# Nanobody swaps against the ACB domain of mouse ACBD5

The target is the ACB domain of mouse acyl-CoA-binding domain-containing protein 5, and the binder is a 121-residue nanobody.

Target sequence: YETRFEAAVKVIQSLPKNGSFQPTNEMMLKFYSFYKQATEGPCKLSRPGFWDPIGRYKWDAWSSLGDMTKEEAMIAYVEEMKKIIETMPM

Starting nanobody: EVQLVESGGRLVRTGGSLRLSCAASGFTIPPHLKGWFRQAPGKEREVVAAINVKTGSTWHADFVKGRFTISRDNAKNTVYLQMNSLKPEDTAVYYCAALVHTRWLWDETYWGQGTQVTVSS

Predicted starting complex, target first:
């Protein structure tokens, strides 16, 4: 699953560059949170300030994953990528 | 064209009051936040107060709590900063700012030209 996770990260990172499909902020927040949980574990940072709403959205998404393990987060990232690809025009 | 136009900055005495206004126009994507920043000579620009345009939720920096109040009039696309109990330390150029959500988890902040507030002893 680590190899599949790394491949999925590369696919997701290329989406804004490679096609007409543009992920929503909500989709990107899911990928961000699973990526952070998979690479760094549960969120230990303080919530960002009021004039940083994107930082707050990112923090909330990552923090909400709680004690999800790195392995579980890797699997969740790959599964979310599969859902997106199944709905994308080729 | 996006424009933020501040007004109301002037010289006031310590303990005085002042209300700043900021009229906004030209936004194709409505701002998420509006607020006031200030910059004193030789210092970095710092956030003073902010308001969420949709919810009306407000935030004030600790150094102005109880003295400054941000408010809005959405019908006029205008935000205000009511400044009471002014101190010489409040002397700065005050900037109106608006934060717009863009795509790719990115924000854009738009700035006004600034209005000078000077508080004398």
């Amino acid at each position: 699953y680590e190899t599949r996770f790394e491949a999925a990260v590369k696919v997701i990172q290329s989406l804004p560059k490679n096609g007409s499909f543009q992920p929503t902020n909500e989709m990107m927040l899911k990928f961000y949170s699973f990526y952070k949980q998979a690479t760094e574990g549960p969120c230990k940072l303080s919530r960002p300030g009021f004039w940083d709403p994107i930082g707050r959205y990112k923090w909330d998404a990552w923090s909400s994953l709680g004690d999800m393990t790195k392995e579980e987060a890797m699997i969740a990232y790959v599964e979310e990528m599969k859902k997106i690809i199944e709905t994308m025009p080729m | 064209e996006v424009q933020l136009v501040e007004s109301g900055g002037r010289l006031v005495r310590t303990g005085g009051s002042l209300r700043l206004s900021c009229a906004a126009s030209g936004f194709t994507i409505p701002p998420h936040l509006k607020g006031w920043f200030r910059q004193a000579p030789g210092k970095e620009r710092e956030v003073v107060a902010a308001i969420n345009v949709k919810t009306g939720s407000t935030w004030h920096a600790d150094f102005v709590k109880g003295r400054f109040t941000i408010s809005r009039d959405n019908a006029k696309n205008t935000v205000y900063l009511q400044m009471n109990s002014l101190k010489p330390e409040d002397t700065a150029v005050y900037y109106c700012a608006a934060l717009v959500h863009t795509r790719w988890l990115w924000d854009e902040t738009y700035w006004g030209q600034g209005t000078q507030v000077t508080v004398s002893s």

The site on the target combines loop residues (L15, P16, K17, F21, Q22, P23, F50, W51 and D52) with helical ones (N25, M28, L29, P53, I54, Y57 and K58). Numbering runs sequentially along each chain, with no antibody scheme applied.

However plausible they look, all structures and binding effects here are computed predictions, not measurements. Each trial makes one swap in the best design so far, which I call the parent.

## Trial 1: L33H

Basically, L33H pushes predicted binding downward. The swap replaces a hydrophobic CDR1 side chain with a more polar ring. Neither version settles into a trustworthy pose, so contacts can't explain the loss. The starting design remains the parent.

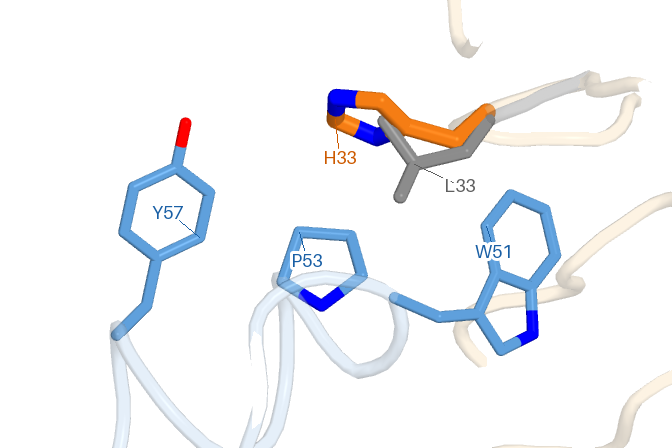
L33H with the old binder laid onto the new pose, showing the old side chain in gray, the new in orange, and target W51, P53 and Y57 in blue. Dashes in these pictures mark polar contacts in a single prediction; the text follows the consensus of the predictions, so the two can differ.

## Trial 2: W106R

Once W106R is made, the binder is expected to grip the target far more tightly than the parent does. A credible pose now appears, yet this CDR3 arginine only grazes target I54. Direct contact explains little, so perhaps the position is exposed and suits a charged side chain better than a large aromatic one. The swap is carried forward.

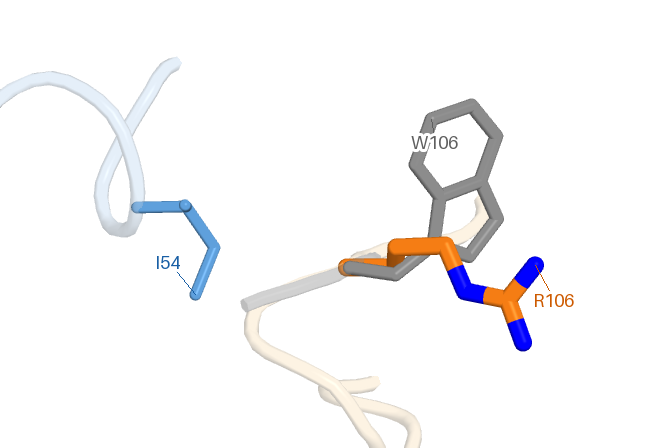
W106R beside target I54.

## Trial 3: H101I

Compared with the parent, the binder carrying H101I shows a gain in predicted affinity. This CDR3 histidine lies against target P53, I54 and Y57 and hydrogen-bonds to Y57. Isoleucine keeps only P53 and I54, while binder R106 ends up near the similarly positive target K17. My reading is that a compact hydrophobe suits this nonpolar patch well enough to outweigh the lost bond. This becomes the parent.

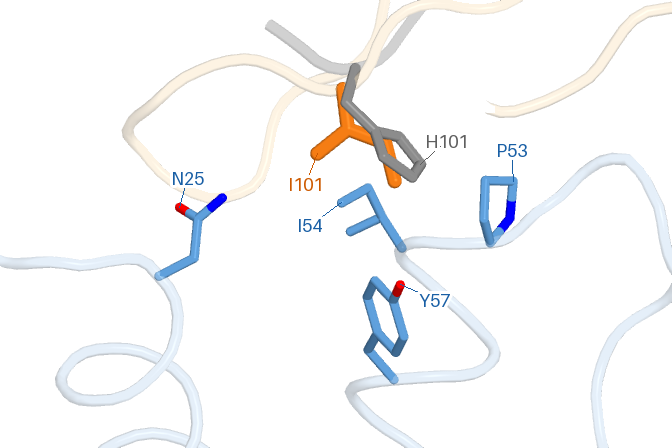
H101I with target N25, P53, I54 and Y57.

## Trial 4: W104I

W104I nets out as a drop in modelled binding. The CDR3 tryptophan rests on target K17, P23 and M28, with a backbone hydrogen bond to N25. Isoleucine merely brushes N25 and M28, and binder T102 loses its own backbone bond to N25. Branching close to the backbone may unseat this stretch of loop. W104 stays.

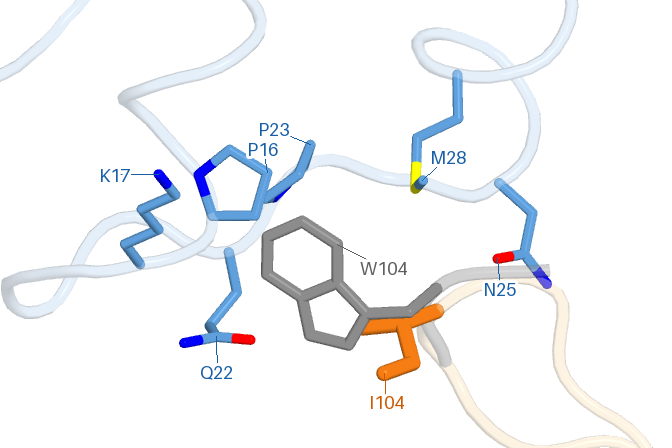
W104I among target K17, P23, N25 and M28.

## Trial 5: T109F

With T109F in place, the predicted grip is looser than the parent's. This CDR3 threonine both touches and hydrogen-bonds to target W51. Phenylalanine keeps the touch but has no hydroxyl for the bond, and binder A97 comes off W51. New contacts from binder H32, V47 and R103 apparently don't compensate, so T109 stays.

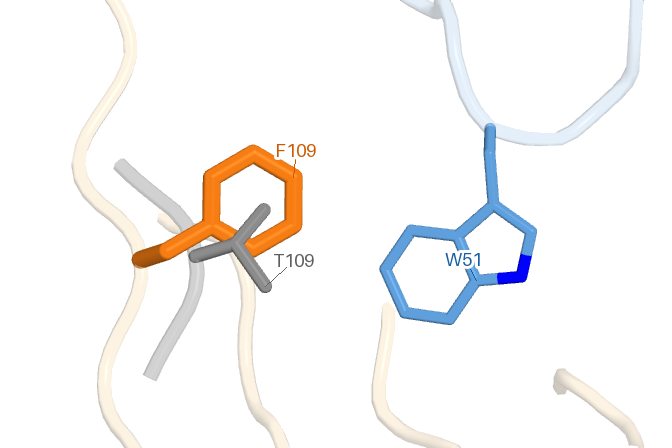
T109F next to target W51.

## Trial 6: I101R

Relative to the parent, I101R shows a large loss of computed affinity. Arginine leaves target P53 and I54 to lean on and hydrogen-bond with Y57. Binder T102 and W104 also lose their backbone bonds to target N25. A long, charged side chain seems to abandon the nonpolar patch and disturb its CDR3 neighbours. The swap is dropped.

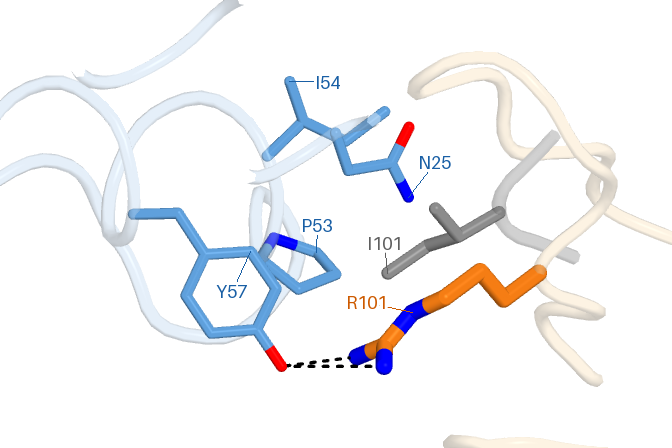
I101R with target N25, P53, I54 and Y57.

## Trial 7: W104L

Basically, W104L leaves predicted binding where it is. Leucine gives up target K17 but holds on to P23, M28 and the backbone bond to N25. Set beside isoleucine's result, this suggests that an aromatic ring is optional provided the side chain keeps the loop seated. With no clear gain, the parent keeps W104.

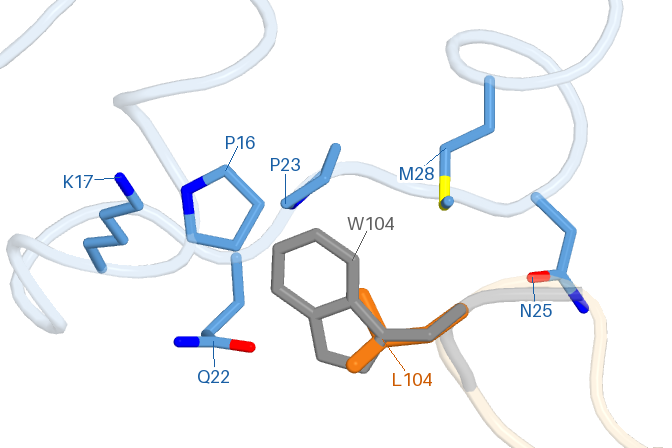
W104L among target K17, P23, N25 and M28.

## Trial 8: I51V

Once I51V is made, the binder is expected to hold on about as tightly as the parent. Either side chain at this CDR2 position only skims target F50, so trimming a carbon probably removes little from the interface. The parent is unchanged.

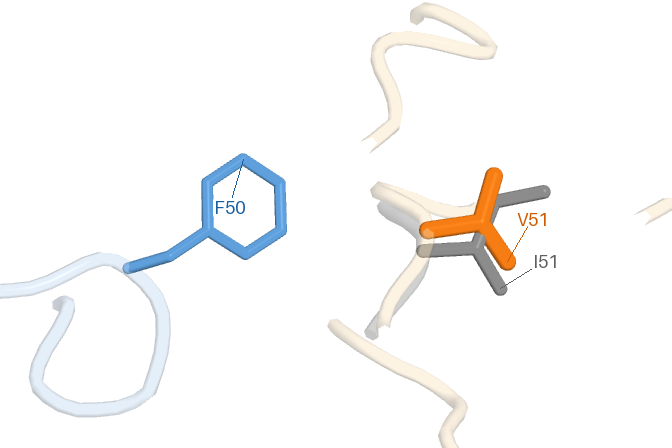
Binder swap I51V near target F50.

## Trial 9: A50Y

Against the parent, the A50Y binder shows a steep fall in predicted affinity. Both alanine and tyrosine at this CDR2 position sit against target F50 and W51, so the contacts alone don't explain it. Crowding is a reasonable guess, since a methyl group leaves room for those target rings that tyrosine may not. Alanine stays.

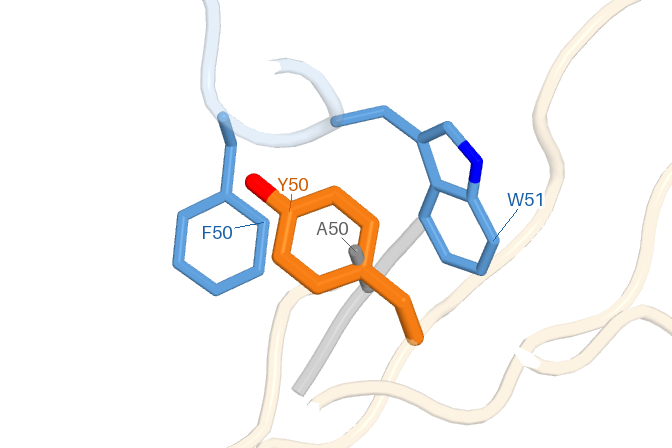
Binder swap A50Y against target F50 and W51.

## Trial 10: D107E

D107E moves modelled binding essentially nowhere. Both acids at this CDR3 position contact target I54 and sit near the negative D52. Glutamate adds a hydrogen bond to the I54 backbone, and neighbouring binder residues pick up target Q22 and I54. The like-charge pairing remains, and the additions bring no clear benefit. D107 is retained.

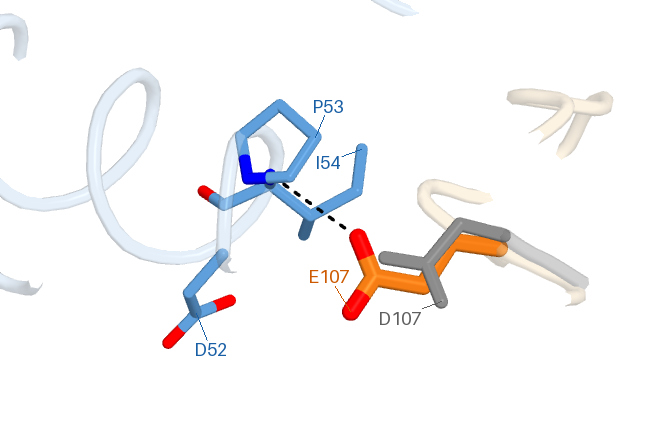
D107E with target D52, P53 and I54.

## Trial 11: L99K

After L99K, the computed grip is about as tight as the parent's. Lysine lies on target W51 and P53 just as this CDR3 leucine does, presumably using the hydrocarbon part of its side chain. Binder T109 loses its contact and hydrogen bond with W51, at no evident net cost. The parent keeps L99.

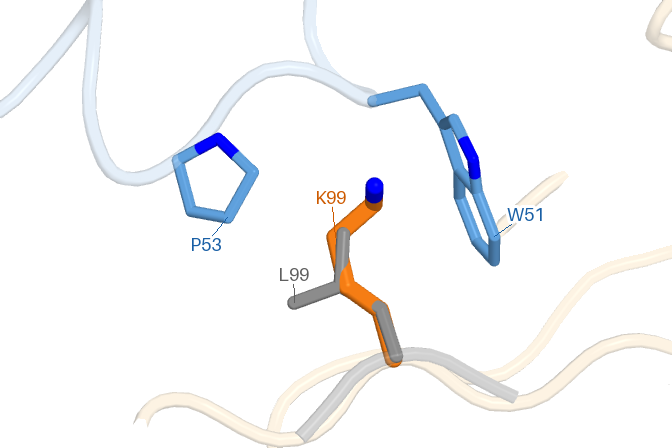
L99K against target W51 and P53.

## Trial 12: W59F

In comparison to the parent, W59F shows no real change in predicted affinity. Either ring at this CDR2 position rests on target F50, which suggests that the smaller aromatic supplies enough surface. The swap isn't carried forward.

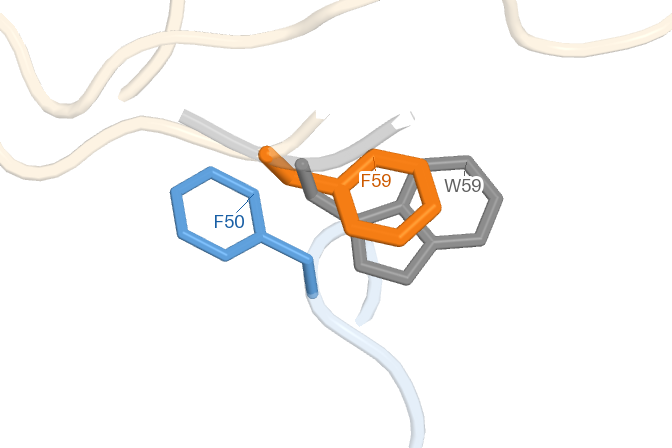
W59F beside target F50.

## Trial 13: T109W

Put simply, T109W drives predicted binding sharply down. Threonine's hydrogen bond and contact with target W51 disappear, and tryptophan finds no stable partner. Binder A97 and L99 also come off W51, although binder W59 gains it and H32 engages target Y57. Taken with T109F, this points to bulk disrupting the fit around W51. T109 stays.

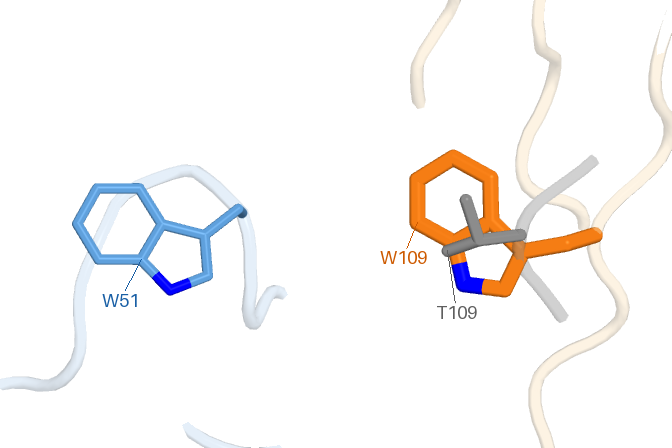
T109W with target W51.

## Trial 14: R106I

Once R106I is made, the binder is predicted to hold the target more loosely than the parent does. Isoleucine removes the positive charge near target K17 and lightly touches I54, which sounds helpful, so the contacts don't account for the loss. Both hydrophobes tried here trail arginine, consistent with a position that prefers to face water. R106 stays.

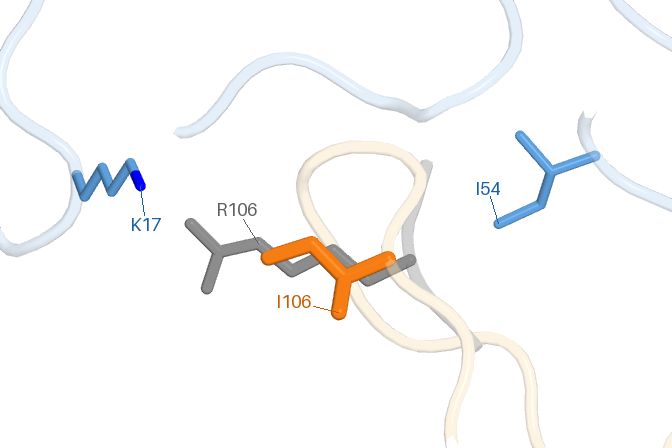
R106I with target K17 and I54.

## Trial 15: T58L

Next to the parent, the T58L binder shows much the same computed affinity. This CDR2 threonine hardly reaches target F50, and leucine makes no lasting contact, so the position looks peripheral. Binder H32, W104 and L105 gain contacts without shifting the outcome. The parent stands.

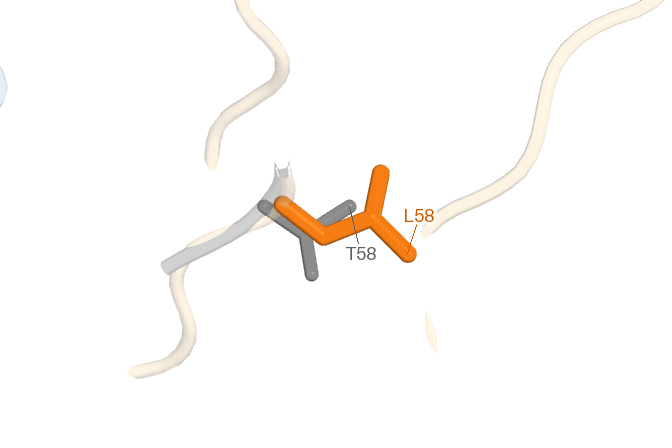
T58L, with no target residue close enough to draw.

## Trial 16: I101W

Basically, I101W sends modelled binding a long way down. Tryptophan keeps target I54 and reaches N25 and Y57, but loses P53, as arginine does. The indole is probably too large to settle where isoleucine sits, even though other binder residues gain contacts with target Q22 and Y57. I101 stays.

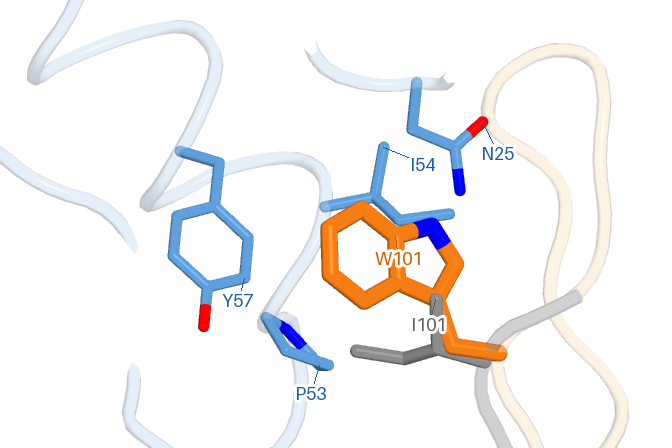
I101W with target N25, P53, I54 and Y57.

## Trial 17: T102L

With T102L made, the binder is expected to grip more tightly than the parent. This CDR3 position makes the same backbone hydrogen bond to target N25 either way. What changes is binder W104, which gains contact with target P16 and a hydrogen bond to Q22. Leucine may therefore help indirectly, by shaping the loop. This becomes the parent.

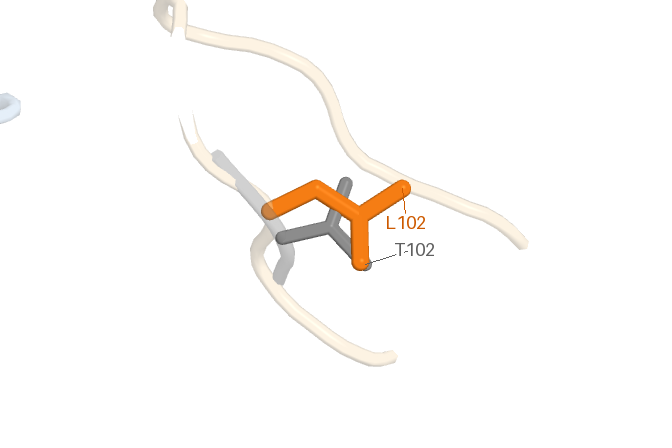
T102L, with no target residue near enough to be shown.

## Trial 18: R103P

Compared with the parent, R103P shows about equal predicted affinity. The CDR3 arginine makes only glancing contact with target Q22 and N25, and proline just brushes N25. The loop seems to tolerate both the lost charge and a stiffer backbone here. R103 is kept.

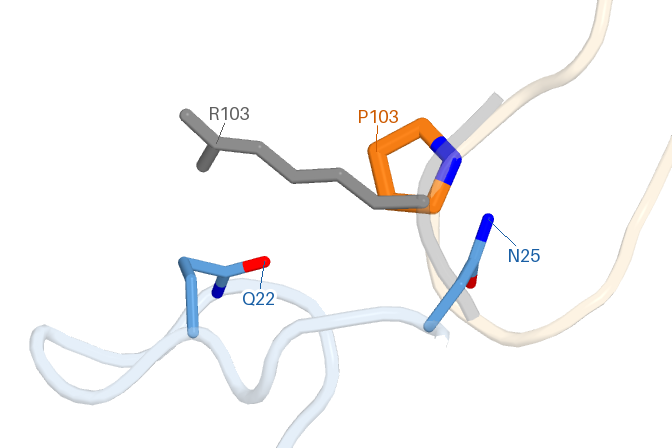
R103P near target Q22 and N25.

## The resulting design: H101I/T102L/W106R

The best design overall carries H101I/T102L/W106R, all in CDR3. Its predicted binding is far better than that of the starting nanobody, and its interface is modelled with confidence.

Final sequence: EVQLVESGGRLVRTGGSLRLSCAASGFTIPPHLKGWFRQAPGKEREVVAAINVKTGSTWHADFVKGRFTISRDNAKNTVYLQMNSLKPEDTAVYYCAALVILRWLRDETYWGQGTQVTVSS

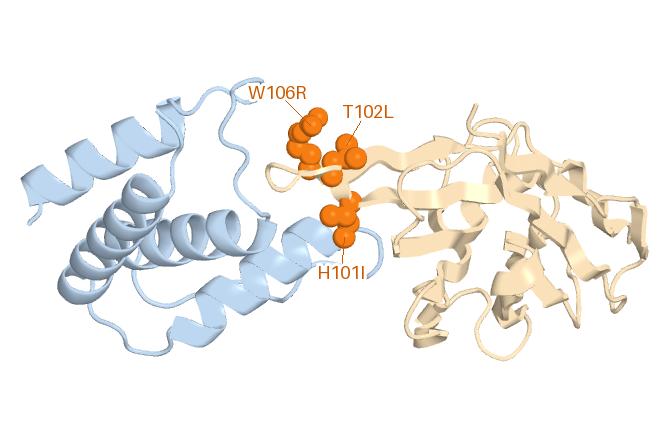
The whole final complex, with the target pale blue, the binder pale orange and the H101I/T102L/W106R side chains as orange spheres.

## What this target wants from a binder

The predictions favor a close, mostly hydrophobic fit around target F50, W51 and P53, supplied by binder H32, L33, F37, A50, W59, A97, L99 and T109. Keep binder positions 50 and 109 small, with alanine and threonine respectively, and prefer leucine to histidine at 33. Position 59 accepts a smaller aromatic, and 99 accepts lysine.

Along CDR3, they favor a compact hydrophobe at 101, where the final isoleucine meets target P53 and Y57. Binder L102, W104 and L105 make backbone hydrogen bonds to target N25, and L105 also lies against target M28, L29 and K58. Tryptophan or leucine at 104 covers target P23 and M28. Leucine at 102 and arginine at 106 are preferred even though their side chains make little direct contact.

The swaps to avoid on the binder are bulky aromatics at 50 or 109, arginine or tryptophan at 101, isoleucine at 104, and hydrophobes at 106. Several of these add contacts and still lower predicted affinity, so judge a swap by how well it preserves the fit around target W51, P53 and N25 as well as by what it newly touches.